# Antibody Fv variants against a Bifidobacterium BIG2 domain-containing protein

Target, a BIG2 domain-containing protein from Bifidobacterium (possibly one domain of it): MTAVAVTAADGNTKPSVVQGATLALKATATHADETTVDVTMQATFSSKDVGVATVDGRTLTAVKAGSARITASYGGATSPDFAVTVTAPSS

Starting Fv, with each chain numbered sequentially: VH: EVQLVQSGAEVKKPGASVKVSCKASGYSFTNYDIHWVRQAPGQGLEWIGGIELDQGRKIYRRKFQGRVTMTADTSTSTVYMELSSLRSEDTAVYYCARTYYDAFAYWGQGTLVTVSS VL: DVQVTQSPSSLSASVGDRVTITCRSSQSLLTVSGINVLSWYLHKPGKAPQLLIYEASNRFSGVPDRFSGSGSGTDFTLTISSLQPEDFATYYCMQHLGFKRTFGQGTKVEIK

Predicted structure:
């Protein structure tokens, strides 16, 4: 394993989530030969910005408008920050 | 709605190059990857390669390594595939496709490239 | 280098028949997350391919419920529970264990 990355489950690299909604997460491990492996069920997801979005298992919950940085750890590697934008509900 | 619109049919001679465009609309262009698939007459679908639009990484099927180049222009939301040193066996319909759960959910209409002597 | 092989290469069936198509992979497509990285496509002449099934068993939006996918690891099946006239086409499986994709050789379904 050489790297870990986080996306939305559908592959979206820059998702927006309305406050109060949830987002399924995916973690992918990439080897040096550029093969990739879905490690979502084995990775540990974390939010650096719990006031904006929280994570429980592989599910993100949008809490408050802003930007949240999400990471995943697997096999001793930690992903770069994955940015999720939380938007306010329309008035 | 997600749409991928490709450039028109091309006729080329052996040894030439072709550059096919794929303009994306209906979503944020760099959020998903774009791949290229072709089908030669009487043959199945063949994956050519893809481009990760977030990071710019390009990965090609080994048989096309050295002959194919994939590029993107974010200002026009357009991906290009250029195939060089064309041979008659490169005659095919070329498709671009956008991923969804890593499957190809959205496809361009196809571009016929004919390579004839 | 992951290979996928479909069976049969072609078949003929009548409207209303149950049709099954198999796809076998040279390596397991079951990831450590429990996700099978296999998808099924329908392709008609003159049209772009259409996604039917992703992650082995999930029906894509707008796909009729007569289409279902099953299997895990190396062996996968696409089932059409009651064949309709519009279902004659060539069907492909595709693996995406890594970034590189491989299509099966295709299964042509012909209506009697």
């Amino acid at each position: 394993m050489t790297a870990v990355a986080v996306t939305a489950a559908d592959g979206n690299t820059k998702p927006s989530v309305v406050q109060g909604a949830t987002l399924a997460l995916k973690a992918t491990a990439t080897h040096a030969d550029e093969t990739t492996v879905d490690v979502t069920m084995q990775a540990t997801f974390s939010s650096k910005d719990v006031g904006v979005a929280t994570v429980d298992g592989r599910t993100l919950t949008a809490v408050k408008a802003g930007s949240a940085r999400i990471t995943a750890s697997y096999g001793g590697a930690t992903s770069p920050d994955f940015a999720v934008t939380v938007t306010a509900p329309s008035s | 709605e997600v749409q991928l619109v490709q450039s028109g049919a091309e006729v080329k001679k052996p040894g030439a190059s072709v550059k096919v465009s794929c303009k994306a609309s209906g979503y944020s262009f760099t959020n998903y990857d774009i791949h290229w698939v072709r089908q030669a007459p009487g043959q199945g679908l063949e994956w050519i390669g893809g481009i990760e639009l977030d990071q710019g990484r390009k990965i090609y099927r080994r048989k096309f390594q050295g002959r194919v180049t994939m590029t993107a222009d974010t200002s026009t939301s357009t991906v290009y595939m250029e195939l060089s040193s064309l041979r008659s066996e490169d005659t095919a319909v070329y498709y671009c496709a956008r991923t969804y759960y890593d499957a190809f959910a959205y496809w361009g209409q196809g571009t016929l490239v004919t390579v004839s002597s | 280098d992951v290979q996928v092989t479909q069976s049969p290469s072609s078949l003929s069936a009548s409207v209303g028949d149950r049709v099954t198509i198999t796809c076998r992979s040279s390596q397991s497509l079951l990831t450590v997350s429990g996700i099978n990285v296999l998808s099924w496509y329908l392709h008609k002449p003159g049209k772009a391919p259409q996604l039917l099934i992703y992650e082995a068993s999930n029906r894509f939006s707008g796909v009729p419920d007569r289409f279902s996918g099953s299997g895990s690891g190396t062996d996968f099946t696409l089932t059409i529970s009651s064949l309709q006239p519009e279902d004659f086409a060539t069907y492909y499986c595709m693996q995406h264990l890594g970034f590189k994709r491989t299509f099966g050789q295709g299964t042509k379904v012909e209506i009697k």

All structures and binding effects described here are computed, not measured.

## CDR-H1, CDR-H3 and the light-chain loops

The first mutant, heavy N31L with light S33F, ranks far lower than the starting design, which remains the baseline. Heavy N31 hydrogen-bonds to target N12 and, through its backbone, to T13. Light S33 hydrogen-bonds to target D38 and to the backbone from D38 to M41. Neither new side chain can form such bonds, and phenylalanine may be too bulky, but the mutant has no reliable pose and the two effects cannot be separated.

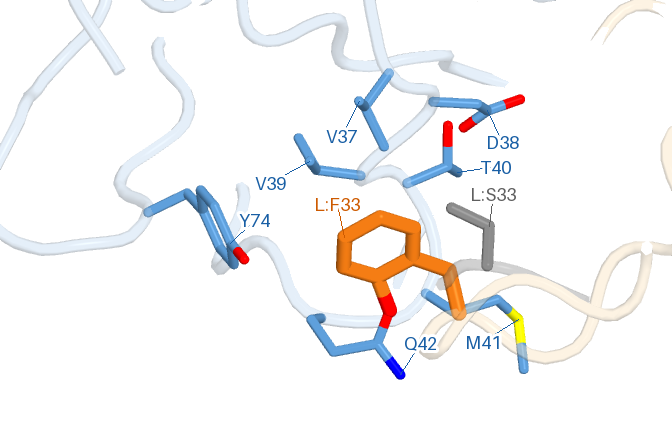
Light S33F beside target D38 to Q42, with the old side chain gray, the new one orange and target residues blue. In every panel, a dashed line is a polar contact in that particular model; some don't hold up in repeat predictions, and the text doesn't count them.

Light T31D is predicted to bind more weakly. The threonine rests against target D38, so an aspartate here would bring two negative charges together. Repulsion is a plausible cause, though the modelled complex is too uncertain to confirm it.

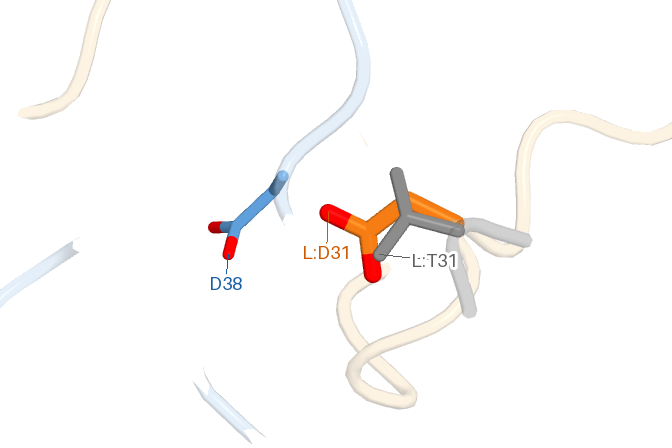
Light T31D next to target D38.

With heavy Y101I, predicted affinity falls sharply. This CDR-H3 tyrosine lies against target A9 and D10, and its backbone pairs with that of D10. The mutant cannot be placed with confidence, but a shorter, branched side chain probably fails to replace the ring's broad contact with the loop.

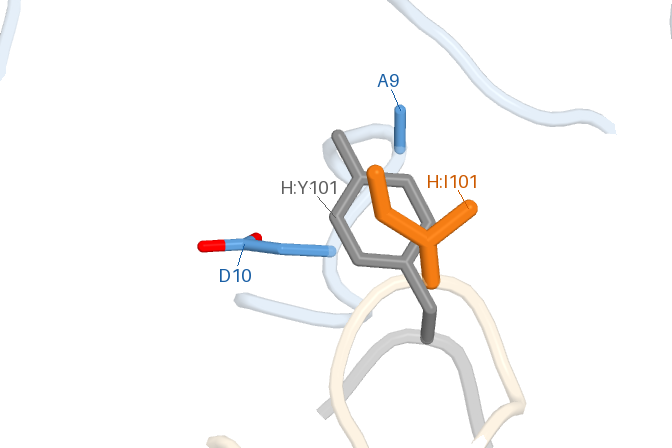
Heavy Y101I beside target A9 and D10.

Heavy N31D/Y101R also ranks far lower. Aspartate removes the amide donor beside target N12, while arginine replaces the ring at target A9 and D10 with a flexible, charged chain. Nearby target K14 and D10 might seem to offer complementary charges, yet no convincing pose emerges.

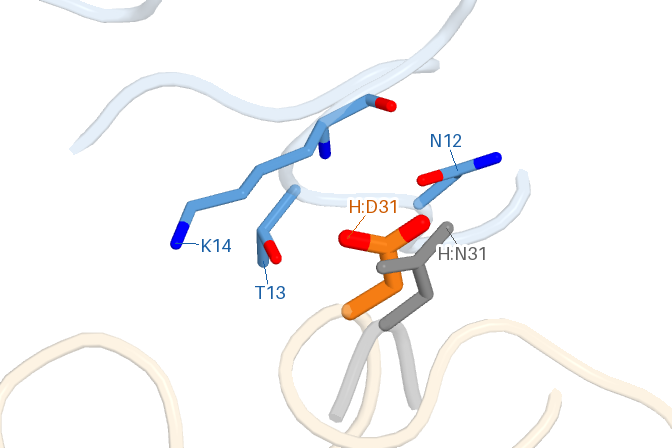
Heavy N31D near target N12, T13 and K14.

Light T31H/G98Q is predicted to bind much more weakly. In the baseline, light T31 contacts target D38, and light G98 in CDR-L3 only grazes target T36. Both changes add bulk, but without a dependable structure it is unclear whether crowding is the cause.

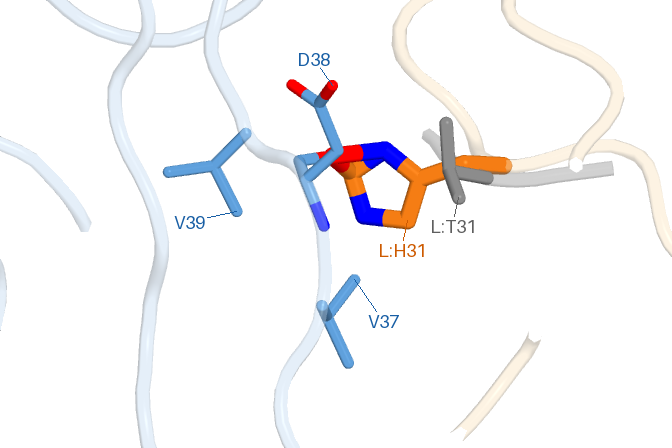
Light T31H beside target V37, D38 and V39.

Combining heavy Y32W with light V32I/S33D makes predicted affinity fall steeply. Heavy Y32 covers target D10 to N12 and hydrogen-bonds to both, an arrangement tryptophan may not reproduce. Light V32 touches target V39 and Q42, and isoleucine is a modest change there, whereas light S33D puts an acid beside target D38. The pose is uncertain, and no single change can be blamed.

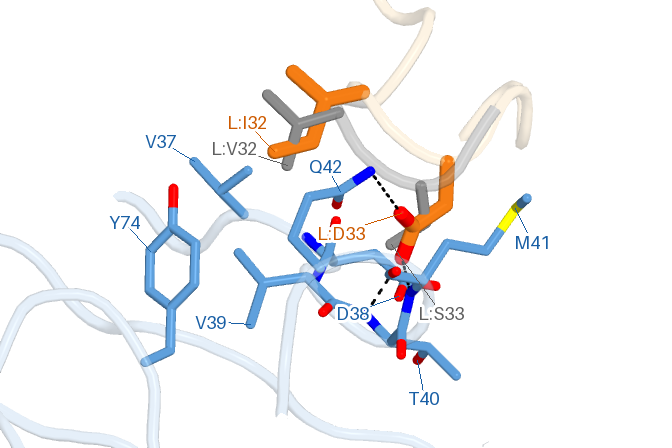
Light V32I/S33D along target V37 to Q42.

Light V32L/I35T ranks higher and becomes the baseline. Leucine keeps the packing and backbone hydrogen bond to target Q42 but gives up valine's contact with V39. Light T35, like the isoleucine before it, only brushes target D38, and light S33 stops packing against that residue. No contact is gained, so the contacts do not explain the improvement.

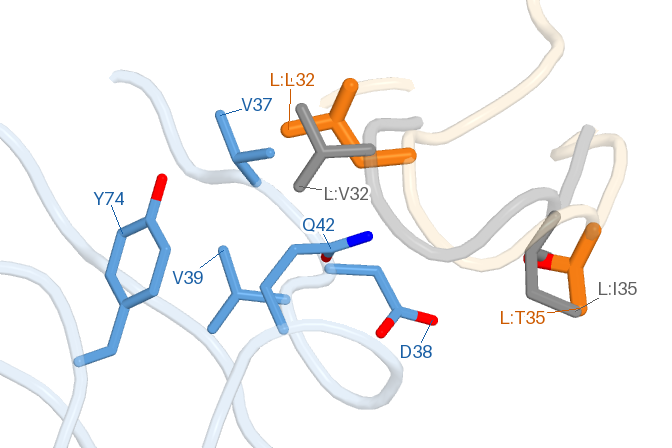
Light V32L/I35T near target D38, V39 and Q42.

Against this new baseline, heavy Y101R with light L32A/S33L ranks far lower. The mutant, which has no trustworthy pose, removes the ring at target A9 and D10, shortens the side chain at Q42, and loses the serine hydroxyl near D38, T40 and M41. Any of these could contribute, and the result agrees with the earlier replacements of heavy Y101 and light S33.

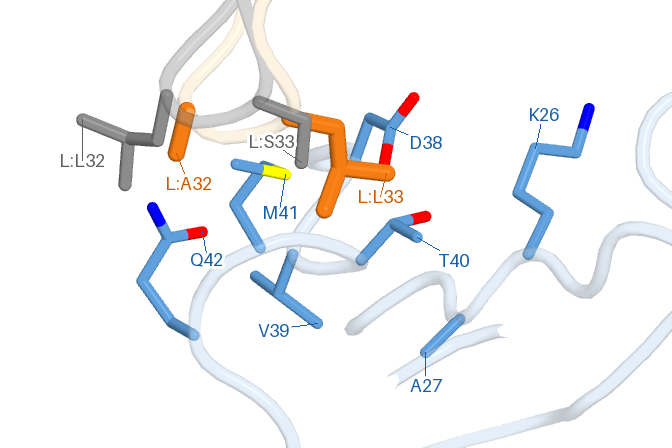
Light L32A/S33L laid onto the earlier design's pose, near target D38 to Q42.

## Around target T13, K14 and Q42

Predicted affinity falls with heavy D54Y, and the baseline stays as it is. The CDR-H2 aspartate touches target T13 and forms a salt bridge with K14. Tyrosine lies against both, and heavy N31 gains a contact with target K14, but in this setting the extra packing apparently does not repay the lost charge pair.

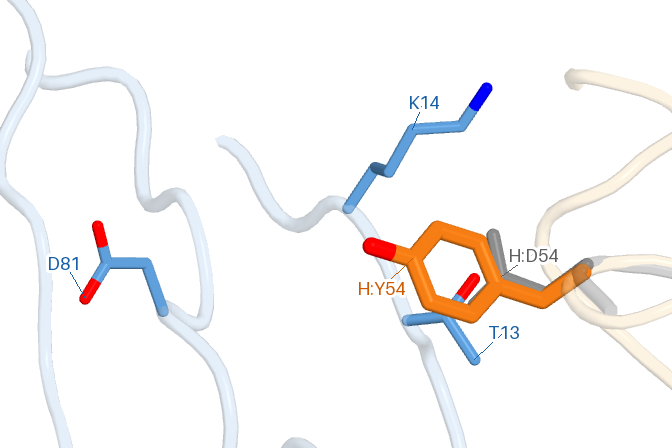
Heavy D54Y with target T13, K14 and D81.

Heavy N31S with light L32H ranks about level with the baseline and is not carried forward. Serine preserves the hydrogen bonds to target N12 and T13, though it no longer packs against N12. Histidine still touches target Q42 but lacks the backbone hydrogen bond. Both positions seem to allow some variation, unless the two effects cancel.

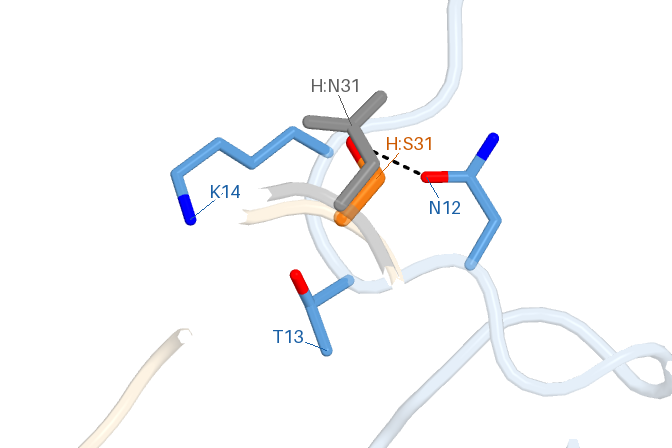
Heavy N31S beside target N12, T13 and K14.

The mutant pairing heavy T30W with light L32K is predicted to bind far more weakly. Heavy T30 hydrogen-bonds to target K14 and, by its backbone, to T13, while light L32 sits against target Q42. Swapping a small hydroxyl-bearing residue for a large ring could be costly, as could a charge in place of leucine, but there is no reliable complex to tell these apart.

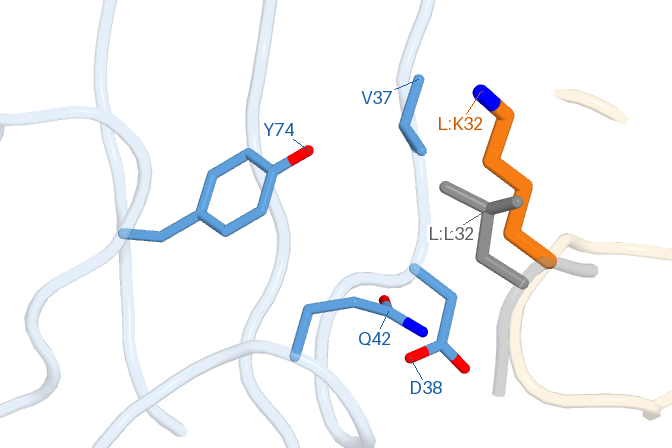
Light L32K among target V37, D38, Q42 and Y74.

## CDR-L3, CDR-L1 and the heavy-chain loops

Predicted affinity rises with light F99R, which joins the baseline. Phenylalanine hardly reaches target T36, whereas arginine packs against it, although light L32 loses its packing on target Q42. A long, positive side chain may suit this polar strand, with acidic target E34 nearby, though no salt bridge appears in this model.

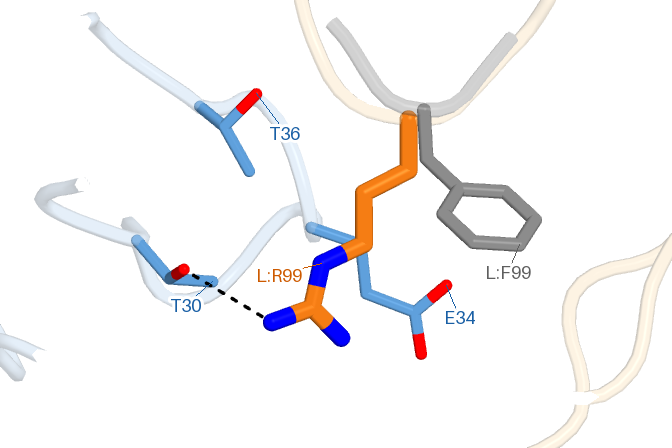
Light F99R near target T30, E34 and T36.

Heavy Y32D/Y101H ranks far lower. Both tyrosines contact target D10, and between them they cover the loop from A9 to N12. Aspartate removes one ring and may repel target D10, while histidine offers a smaller ring in place of the other. These remain inferences, since the mutant's placement is unresolved.

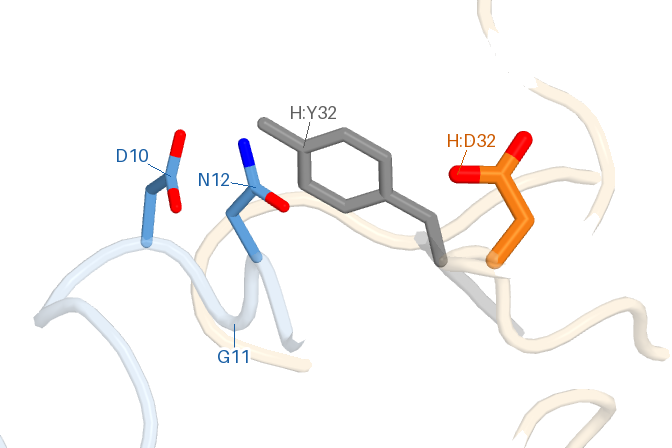
Heavy Y32D laid onto the earlier design's pose, beside target D10, G11 and N12.

Heavy D54Y with light T31N/G98Y is predicted to bind much more tightly, and all three changes enter the baseline. Light N31 hydrogen-bonds to target D38, where threonine only packed. Light Y98 keeps a backbone hydrogen bond to target T36 and adds contact with V37. Heavy Y54 again trades the salt bridge with target K14 for packing. Elsewhere, heavy R57 gains a hydrogen bond and packing with target T30, heavy N31 touches target K14, and light S33 loses its bond to the backbone of target D38.

Because heavy D54Y alone ranks lower on an earlier baseline, the light-chain changes may supply the gain, or the tyrosine may fit better in this context. No mutant separates these possibilities.

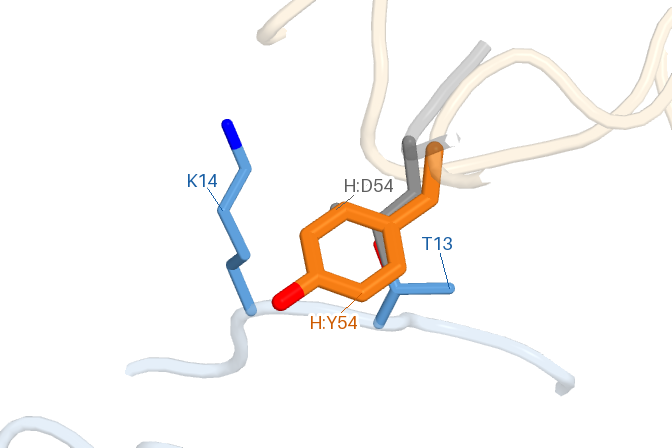
Heavy D54Y against target T13 and K14.

With heavy Y54D/D102G and light R99K, predicted affinity falls a long way. The restored heavy D54 touches target T13 without recovering the K14 salt bridge, and heavy G102 loses the bridge to target K26. Light R99 in this baseline has a salt bridge to target E34 and a hydrogen bond to its backbone; lysine keeps only the T36 contact. Heavy R57 also lets go of target T30 and E34, while heavy N31 gains a bond to the backbone of target K14. The lost charge pairs probably matter, but their individual shares are unknown.

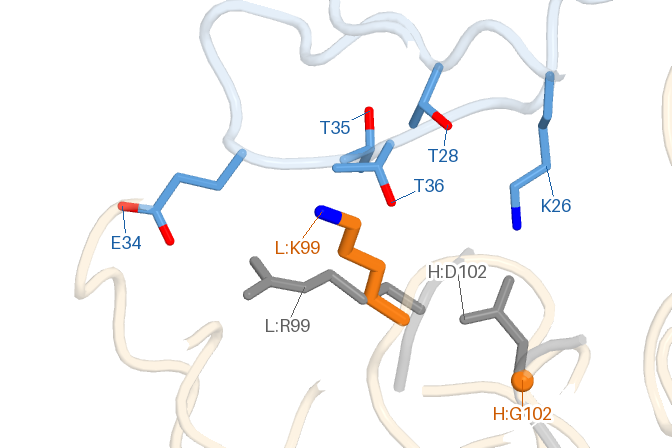
Light R99K and heavy D102G near target K26, E34 and T36.

## The interface as a whole

The best design carries heavy D54Y and light T31N/V32L/I35T/G98Y/F99R. It ranks far higher than the start, and its interface is predicted with confidence.

Final Fv: VH: EVQLVQSGAEVKKPGASVKVSCKASGYSFTNYDIHWVRQAPGQGLEWIGGIELYQGRKIYRRKFQGRVTMTADTSTSTVYMELSSLRSEDTAVYYCARTYYDAFAYWGQGTLVTVSS VL: DVQVTQSPSSLSASVGDRVTITCRSSQSLLNLSGTNVLSWYLHKPGKAPQLLIYEASNRFSGVPDRFSGSGSGTDFTLTISSLQPEDFATYYCMQHLYRKRTFGQGTKVEIK

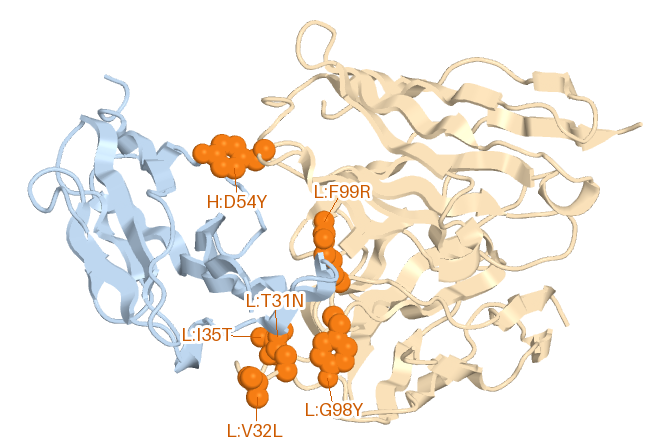
The final complex, with the target pale blue, the binder pale orange and side chains that differ from the start as orange spheres.

On the target loop from A9 to K14, the predictions favor tyrosines at heavy 32 and 101 and small, neutral hydrogen-bonding residues at heavy 30 and 31. Of these, only heavy Y101 is tested alone. Heavy 54 depends on context: aspartate ranks higher in the direct comparison, yet tyrosine belongs to the best combination.

Along target T36 to Q42, they favor tyrosine at light 98, asparagine at light 31, leucine at light 32 together with threonine at light 35, and a small serine at light 33 to meet the target backbone. They also favor complementary charges, with heavy D102 facing target K26, and heavy R57 and light R99 facing target E34.

The clearest things to avoid are an acid at light 31, beside target D38, and isoleucine in place of the heavy Y101 ring. Combined changes also argue against bulky or acidic residues at light 33, replacing heavy Y32, and giving up the salt bridges to target K26 and E34.